The target is a protein from the DPANN group of archaea that contains a Phage-Barnase-EndoU-ColicinE5/D-RelE like nuclease 2 domain.

Target sequence: MVWIFEVKDKSGRRIHLSRERWLHINQEHPEVADYLKELEGAIKNPAKITTHSIDENVKYYYQYFKNRESPAKYLLLIVKYLNGHGFIITAYFVKSIK

Its binding site spans a helix carrying E20, R21 and H24, a loop running through H52, S53, I54 and D55, and strands that present V58, K80, L82, F87 and I89.

The starting design is an 83-residue minibinder: MSEYESEMYMIGILEKDGKIYPDVLVDEKDVKKVADYARKLGLKVVSEIPLLVIIKSKGKNREEAIKEAEEIAKKFGLELKLN

Here is the predicted structure of the unmutated complex.
Amino acid sequence: MVWIFEVKDKSGRRIHLSRERWLHINQEHPEVADYLKELEGAIKNPAKITTHSIDENVKYYYQYFKNRESPAKYLLLIVKYLNGHGFIITAYFVKSIK
Amino acid sequence: MSEYESEMYMIGILEKDGKIYPDVLVDEKDVKKVADYARKLGLKVVSEIPLLVIIKSKGKNREEAIKEAEEIAKKFGLELKLN
Repeated sequence: MVWIFEVKDKSGRRIHLSRERWLHINQEHPEVADYLKELEGAIKNPAKITTHSIDENVKYYYQYFKNRESPAKYLLLIVKYLNGHGFIITAYFVKSIK
Repeated sequence: MSEYESEMYMIGILEKDGKIYPDVLVDEKDVKKVADYARKLGLKVVSEIPLLVIIKSKGKNREEAIKEAEEIAKKFGLELKLN
């Protein structure tokens, strides 16, 4: 299968973005449409990673974009890890790191 | 490529601190539906964010939690993922 991209996270695990997930993200979160390269960059060099309080296989990747016109300056990627690799399930902008 | 069959519309079982949680991954349009159905079954929804619904099992063990997960999976056409 050909991914939109596949990159290694800071621990060396492969995280991919599928075409179907990218199309879904664009449909549900159109503000992310121009940030595809930045999704890849946020996995490589995140400003912060947090872990879901119950599901340790769900991680929240944040990157800061100070020049956005919106108060939602943080790009958030939600990554689900499965079988030693992961995929981006969604992405959107938020006002703060939670 | 069967990877897409495994990425979304799944339910698994998480164990943390002696508690057991059916863990559901669905698209945004179905998150509220799954959460509402779990509540109708008398289960507590402990996480309800885009794509992820985590439910606290009422079962005393993993086997009872799997039965809860099977019921939810049947309702929404989810793939049951057990490790």

Every structure and every change in binding here comes from computation, not from experiment. Each trial mutates the best design so far, called the incumbent, and is compared with it.

Problem: Binder Y21, on the second strand, rests against target I54. What does Y21N do?

Solution: Predicted affinity is far lower. The variant cannot be placed reliably on the target, so its contacts are unknown. A small, polar asparagine probably cannot cover the hydrophobic isoleucine as the ring does.

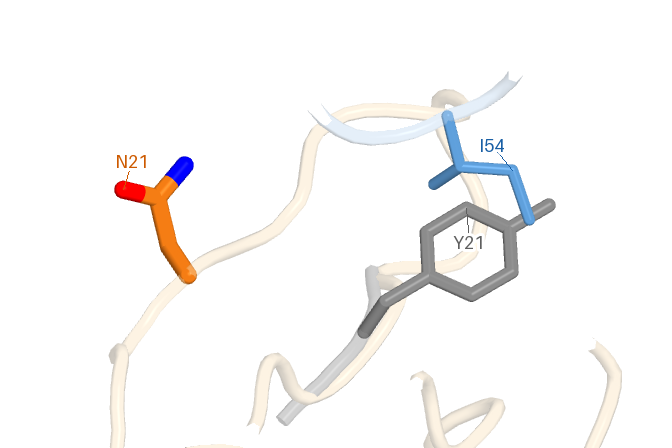
Y21N is laid onto the earlier pose, with the old side chain gray, the new one orange and target I54 blue. Here and below, any dashes link polar atoms that lie close in one sampled model; some don't hold up in repeat predictions, and the text doesn't count them.

Problem: Binder L51 reaches from a loop to target I89 and T90. How does its isomer fare in L51I?

Solution: It scores far below the incumbent, and its binding position is uncertain. Isoleucine branches right beside the backbone, so its shape may fit poorly despite similar hydrophobicity.

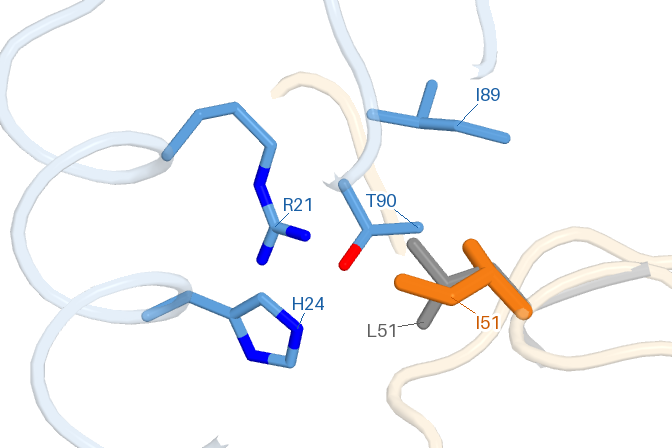
L51I is shown with target R21, H24, I89 and T90.

Problem: Binder loop residue M8 touches target R21 and I89, while binder I54, on the fourth strand, meets target H52 and I54. What follows from M8Q with I54V?

Solution: Predicted binding is essentially unchanged, and the incumbent stays. Valine keeps both partners, but glutamine makes no lasting contact. Binder Y9 gains a hydrogen bond to target R21 as binder D27 loses its salt bridge there, so gains may offset losses.

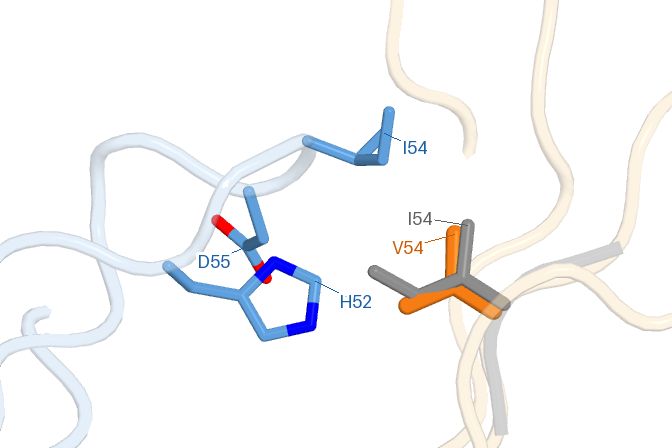
I54V appears beside target H52, I54 and D55.

Problem: Binder E7, in a loop, hydrogen-bonds to target H16 and lies against F87. Does E7Y make a difference?

Solution: It scores about level with the incumbent and is not kept. Tyrosine gives up the hydrogen bond and touches target L82 as well as F87, plausibly an even trade.

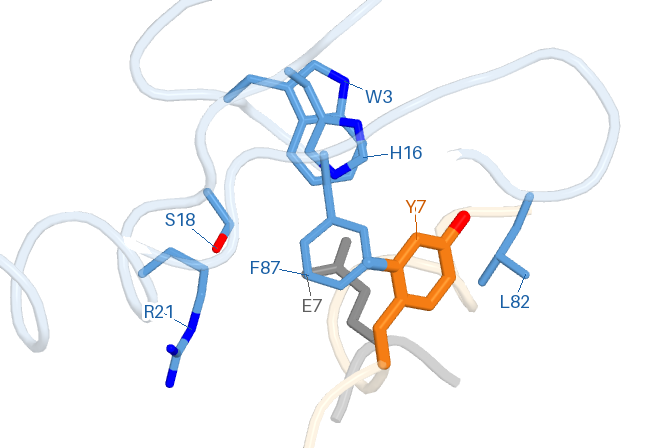
E7Y is shown among target W3, H16, S18, R21, L82 and F87.

Problem: Binder K16, on the first strand, hydrogen-bonds to the backbone of target S53 and leans on target I54. What comes of K16T?

Solution: Predicted binding is sharply reduced, with no dependable model of the complex. Threonine is probably too short to replace either lysine's hydrocarbon stem or its bonding tip.

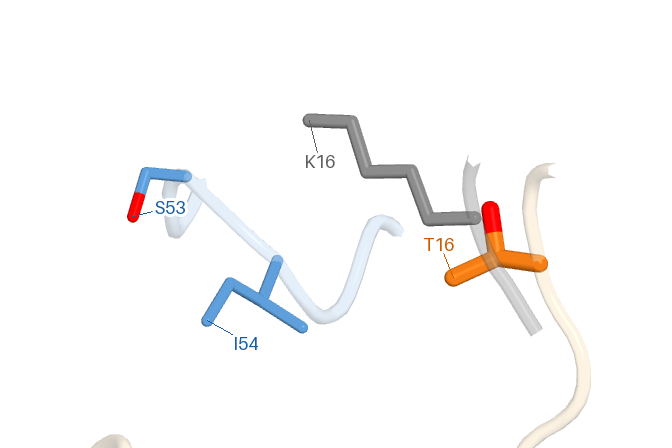
K16T is drawn with target S53 and I54.

Problem: On the binder's second strand, Y21 covers target I54, and D23 forms a salt bridge with target K80 near the like-charged D55. What happens with Y21R and D23L together?

Solution: The variant is expected to be a much weaker binder, and its placement is unresolved. Losing the ring, the salt bridge or both could be responsible.

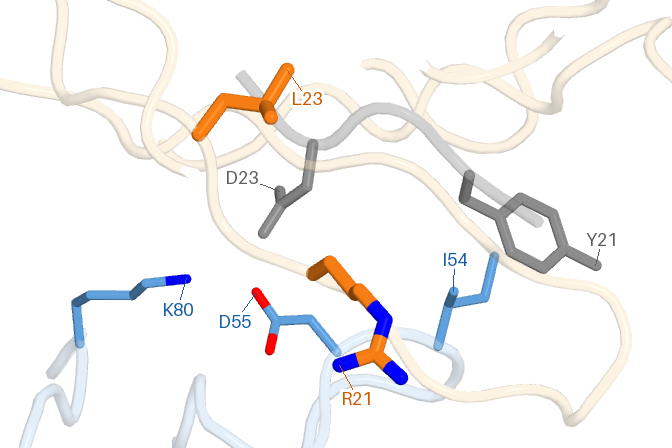
Y21R and D23L are laid onto the earlier pose beside target I54, D55 and K80.

Problem: Binder D23 has both an acidic neighbor, target D55, and a basic partner, target K80. How does reversing its charge with D23K turn out?

Solution: Predicted affinity falls steeply. No reliable arrangement emerges, but the result suggests that pairing with K80 matters more than relieving repulsion from D55.

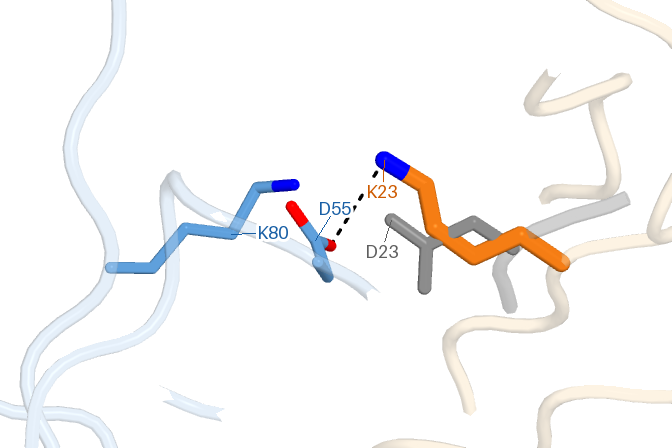
D23K appears with target D55 and K80.

Problem: Binder S47, on the third strand, hydrogen-bonds to target H52. What is the effect of S47K?

Solution: The mutation scores below the incumbent and leaves the binding position in doubt. A long lysine may be unable to reproduce serine's close hydrogen bond.

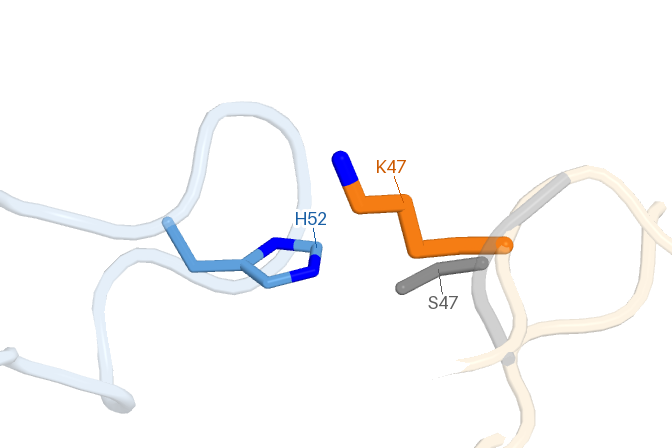
S47K is shown next to target H52.

Problem: Binder E7 contacts target H16 and F87, and binder L52, on the fourth strand, sits against target H52 and V58. Where do E7L and L52F lead?

Solution: Predicted binding is reduced, and the new contacts cannot be trusted. Phenylalanine might crowd its neighbors, though this trial does not separate the two mutations.

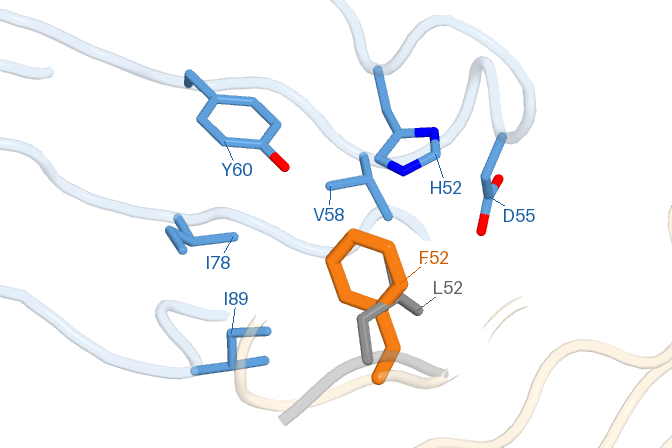
L52F is laid onto the earlier pose among target H52, D55, V58, Y60, I78 and I89.

Problem: Binder D23 pairs with target K80 close to D55. What does one extra methylene do in D23E?

Solution: Predicted affinity is much higher, and this variant becomes the incumbent. Glutamate retains the salt bridge and now rests against target D55, despite their shared charge. Its longer reach probably allows a better geometry with K80.

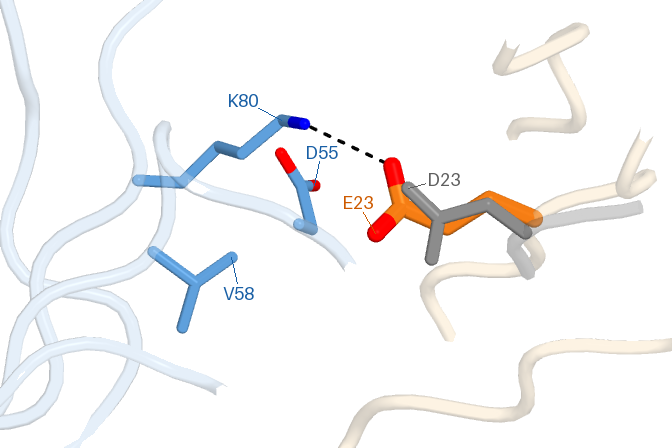
D23E is drawn with target D55, V58 and K80.

Problem: In the incumbent, binder I54 touches only target I54. How does the binder mutation I54L compare?

Solution: Predicted affinity is about the same, so isoleucine stays. Leucine keeps the contact, while binder K16 gains a hydrogen bond to the backbone of target I54 and binder E23 loses its packing against target D55. The position seems tolerant of similar aliphatic side chains.

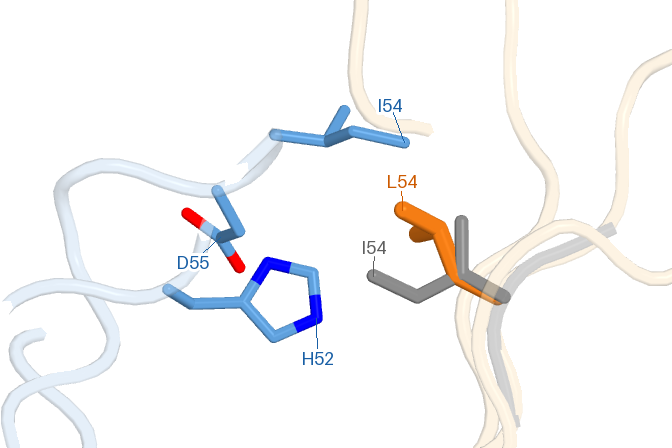
I54L appears beside target H52, I54 and D55.

Problem: Binder L14, on the first strand, lies against target D55, and binder L51 against target I89 and T90. What results from L14Q with L51Q?

Solution: The pair is expected to give a weaker binder. Q14 still touches target D55, and Q51 keeps target I89 while hydrogen-bonding to R21. Binder D27, however, loses its salt bridge to R21 and its contact with target H24. That loss, or the cost of burying polar amides, may outweigh the new bond.

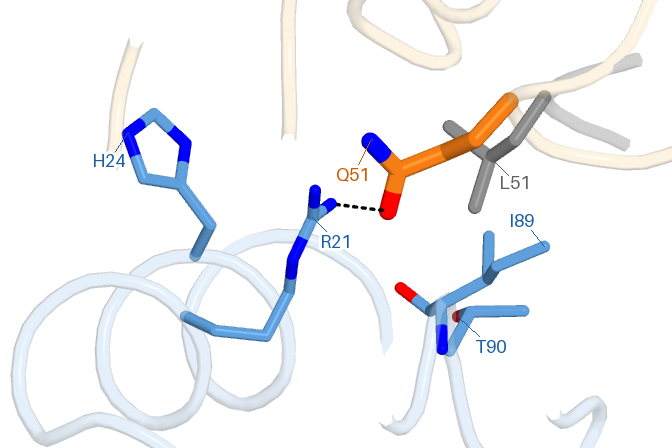
L51Q is shown with target R21, H24, I89 and T90.

Problem: Binder E7 still meets target H16 and F87, and binder L51 meets target I89 and T90. What about E7L combined with L51A?

Solution: Predicted binding is improved, and both mutations join E23 in the incumbent. Leucine settles against target L82 and F87, alanine retains target I89, and binder L52 picks up target V58. Hydrophobic contact at position 7 and less bulk at 51 may both help, but neither is tested alone.

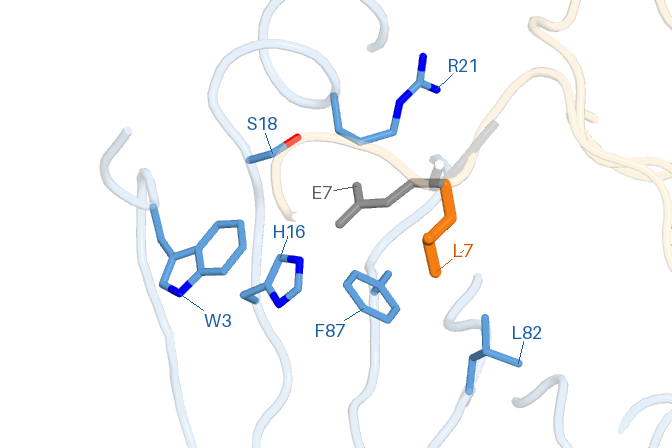
E7L is drawn among target W3, H16, S18, R21, L82 and F87.

Problem: Binder loop residue E5 touches target M1. Does shortening it with E5D matter?

Solution: Predicted binding hardly moves, and the mutation is left behind. Aspartate lies against target E20 instead, where charge repulsion may cancel any benefit of the contact.

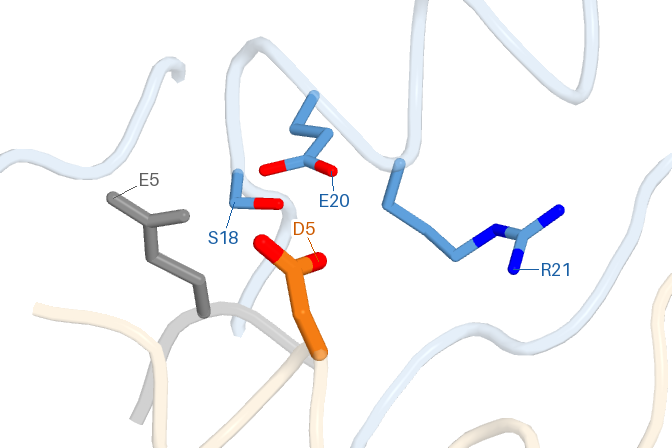
E5D is shown near target S18, E20 and R21, with the old binder laid onto the new pose.

Problem: Binder E23 bridges to target K80. Binder E28, on the first helix, hydrogen-bonds to target H29 and T90 near the target's own E28. What do E23I and E28Y do together?

Solution: The variant scores far below the incumbent and has no clear docking position. Removing both acids eases like-charge contacts but presumably sacrifices more valuable polar bonds. Each mutation's share is unknown.

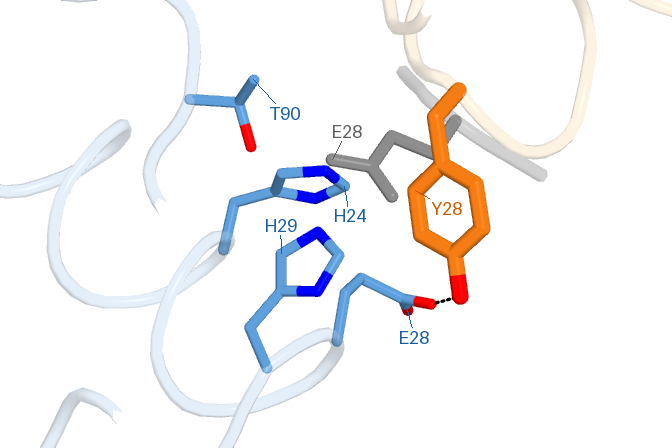
E28Y appears with target H24, E28, H29 and T90.

Problem: Binder M8 lies against target R21 and I89. How does M8A fare?

Solution: Predicted affinity is lower. Alanine only grazes target E20 and R21, and binder L7 loses target L82. Lost packing is a likely cause. The earlier glutamine variant also gives up methionine's contacts, but may be compensated by new ones elsewhere.

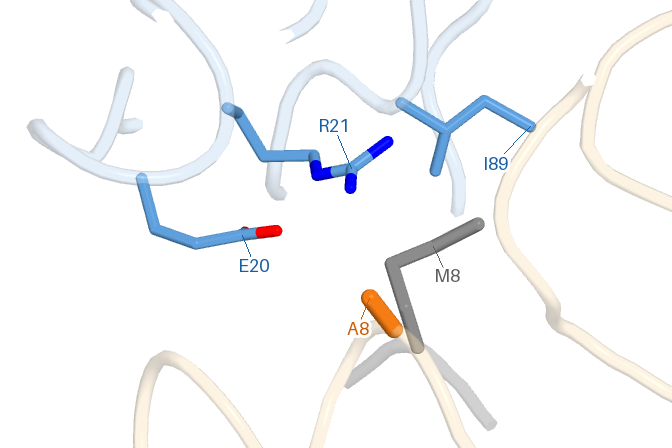
M8A is drawn beside target E20, R21 and I89.

Problem: Binder E23 contacts target D55 and K80, while binder V46, on the third strand, touches target I54. What is the outcome of E23D with V46N?

Solution: Predicted binding is greatly reduced. Aspartate keeps the salt bridge but no longer presses against D55, and asparagine remains against target I54. Undoing the earlier favorable mutation probably contributes, and a polar amide on a hydrophobic surface may add to the cost.

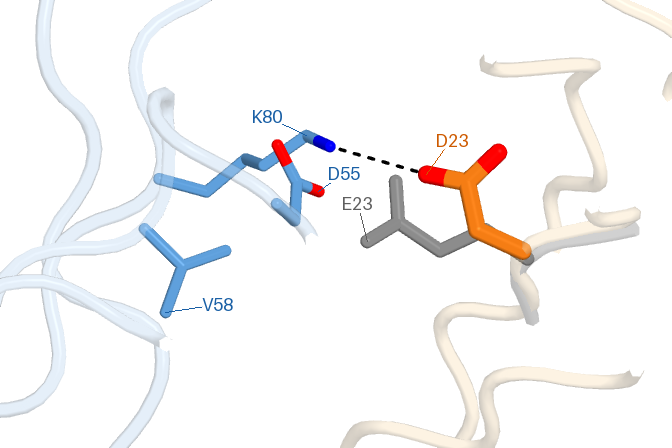
E23D is shown with target D55, V58 and K80.

The best design overall carries E7L, D23E and L51A, and its predicted affinity is far higher than that of the starting design.

Final sequence: MSEYESLMYMIGILEKDGKIYPEVLVDEKDVKKVADYARKLGLKVVSEIPALVIIKSKGKNREEAIKEAEEIAKKFGLELKLN

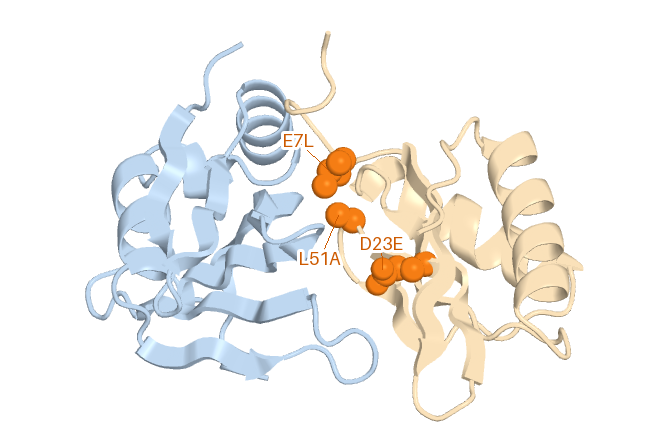
The final complex shows the target in pale blue and the binder in pale orange, with side chains that differ from the start as orange spheres.

The predictions favor a glutamate at binder position 23 to pair with target K80, the clearest single gain. Aspartate there scores well below it, and lysine well below aspartate. They also favor surrounding target I54 with the ring of binder Y21, the long stem of K16 and aliphatic residues at 46 and 54, while the small, polar binder S47 bonds to target H52.

Across target L82, F87 and I89, the preferred binder combination is leucine at 7, methionine at 8 and alanine at 51. Binder L14, E28, V46 and L52 are worth retaining, although the evidence for them comes only from paired mutations. The changes to avoid, as modelled, are short polar residues at 16 or 21, loss of the acid at 23, lysine at 47, isoleucine at 51 and alanine at 8.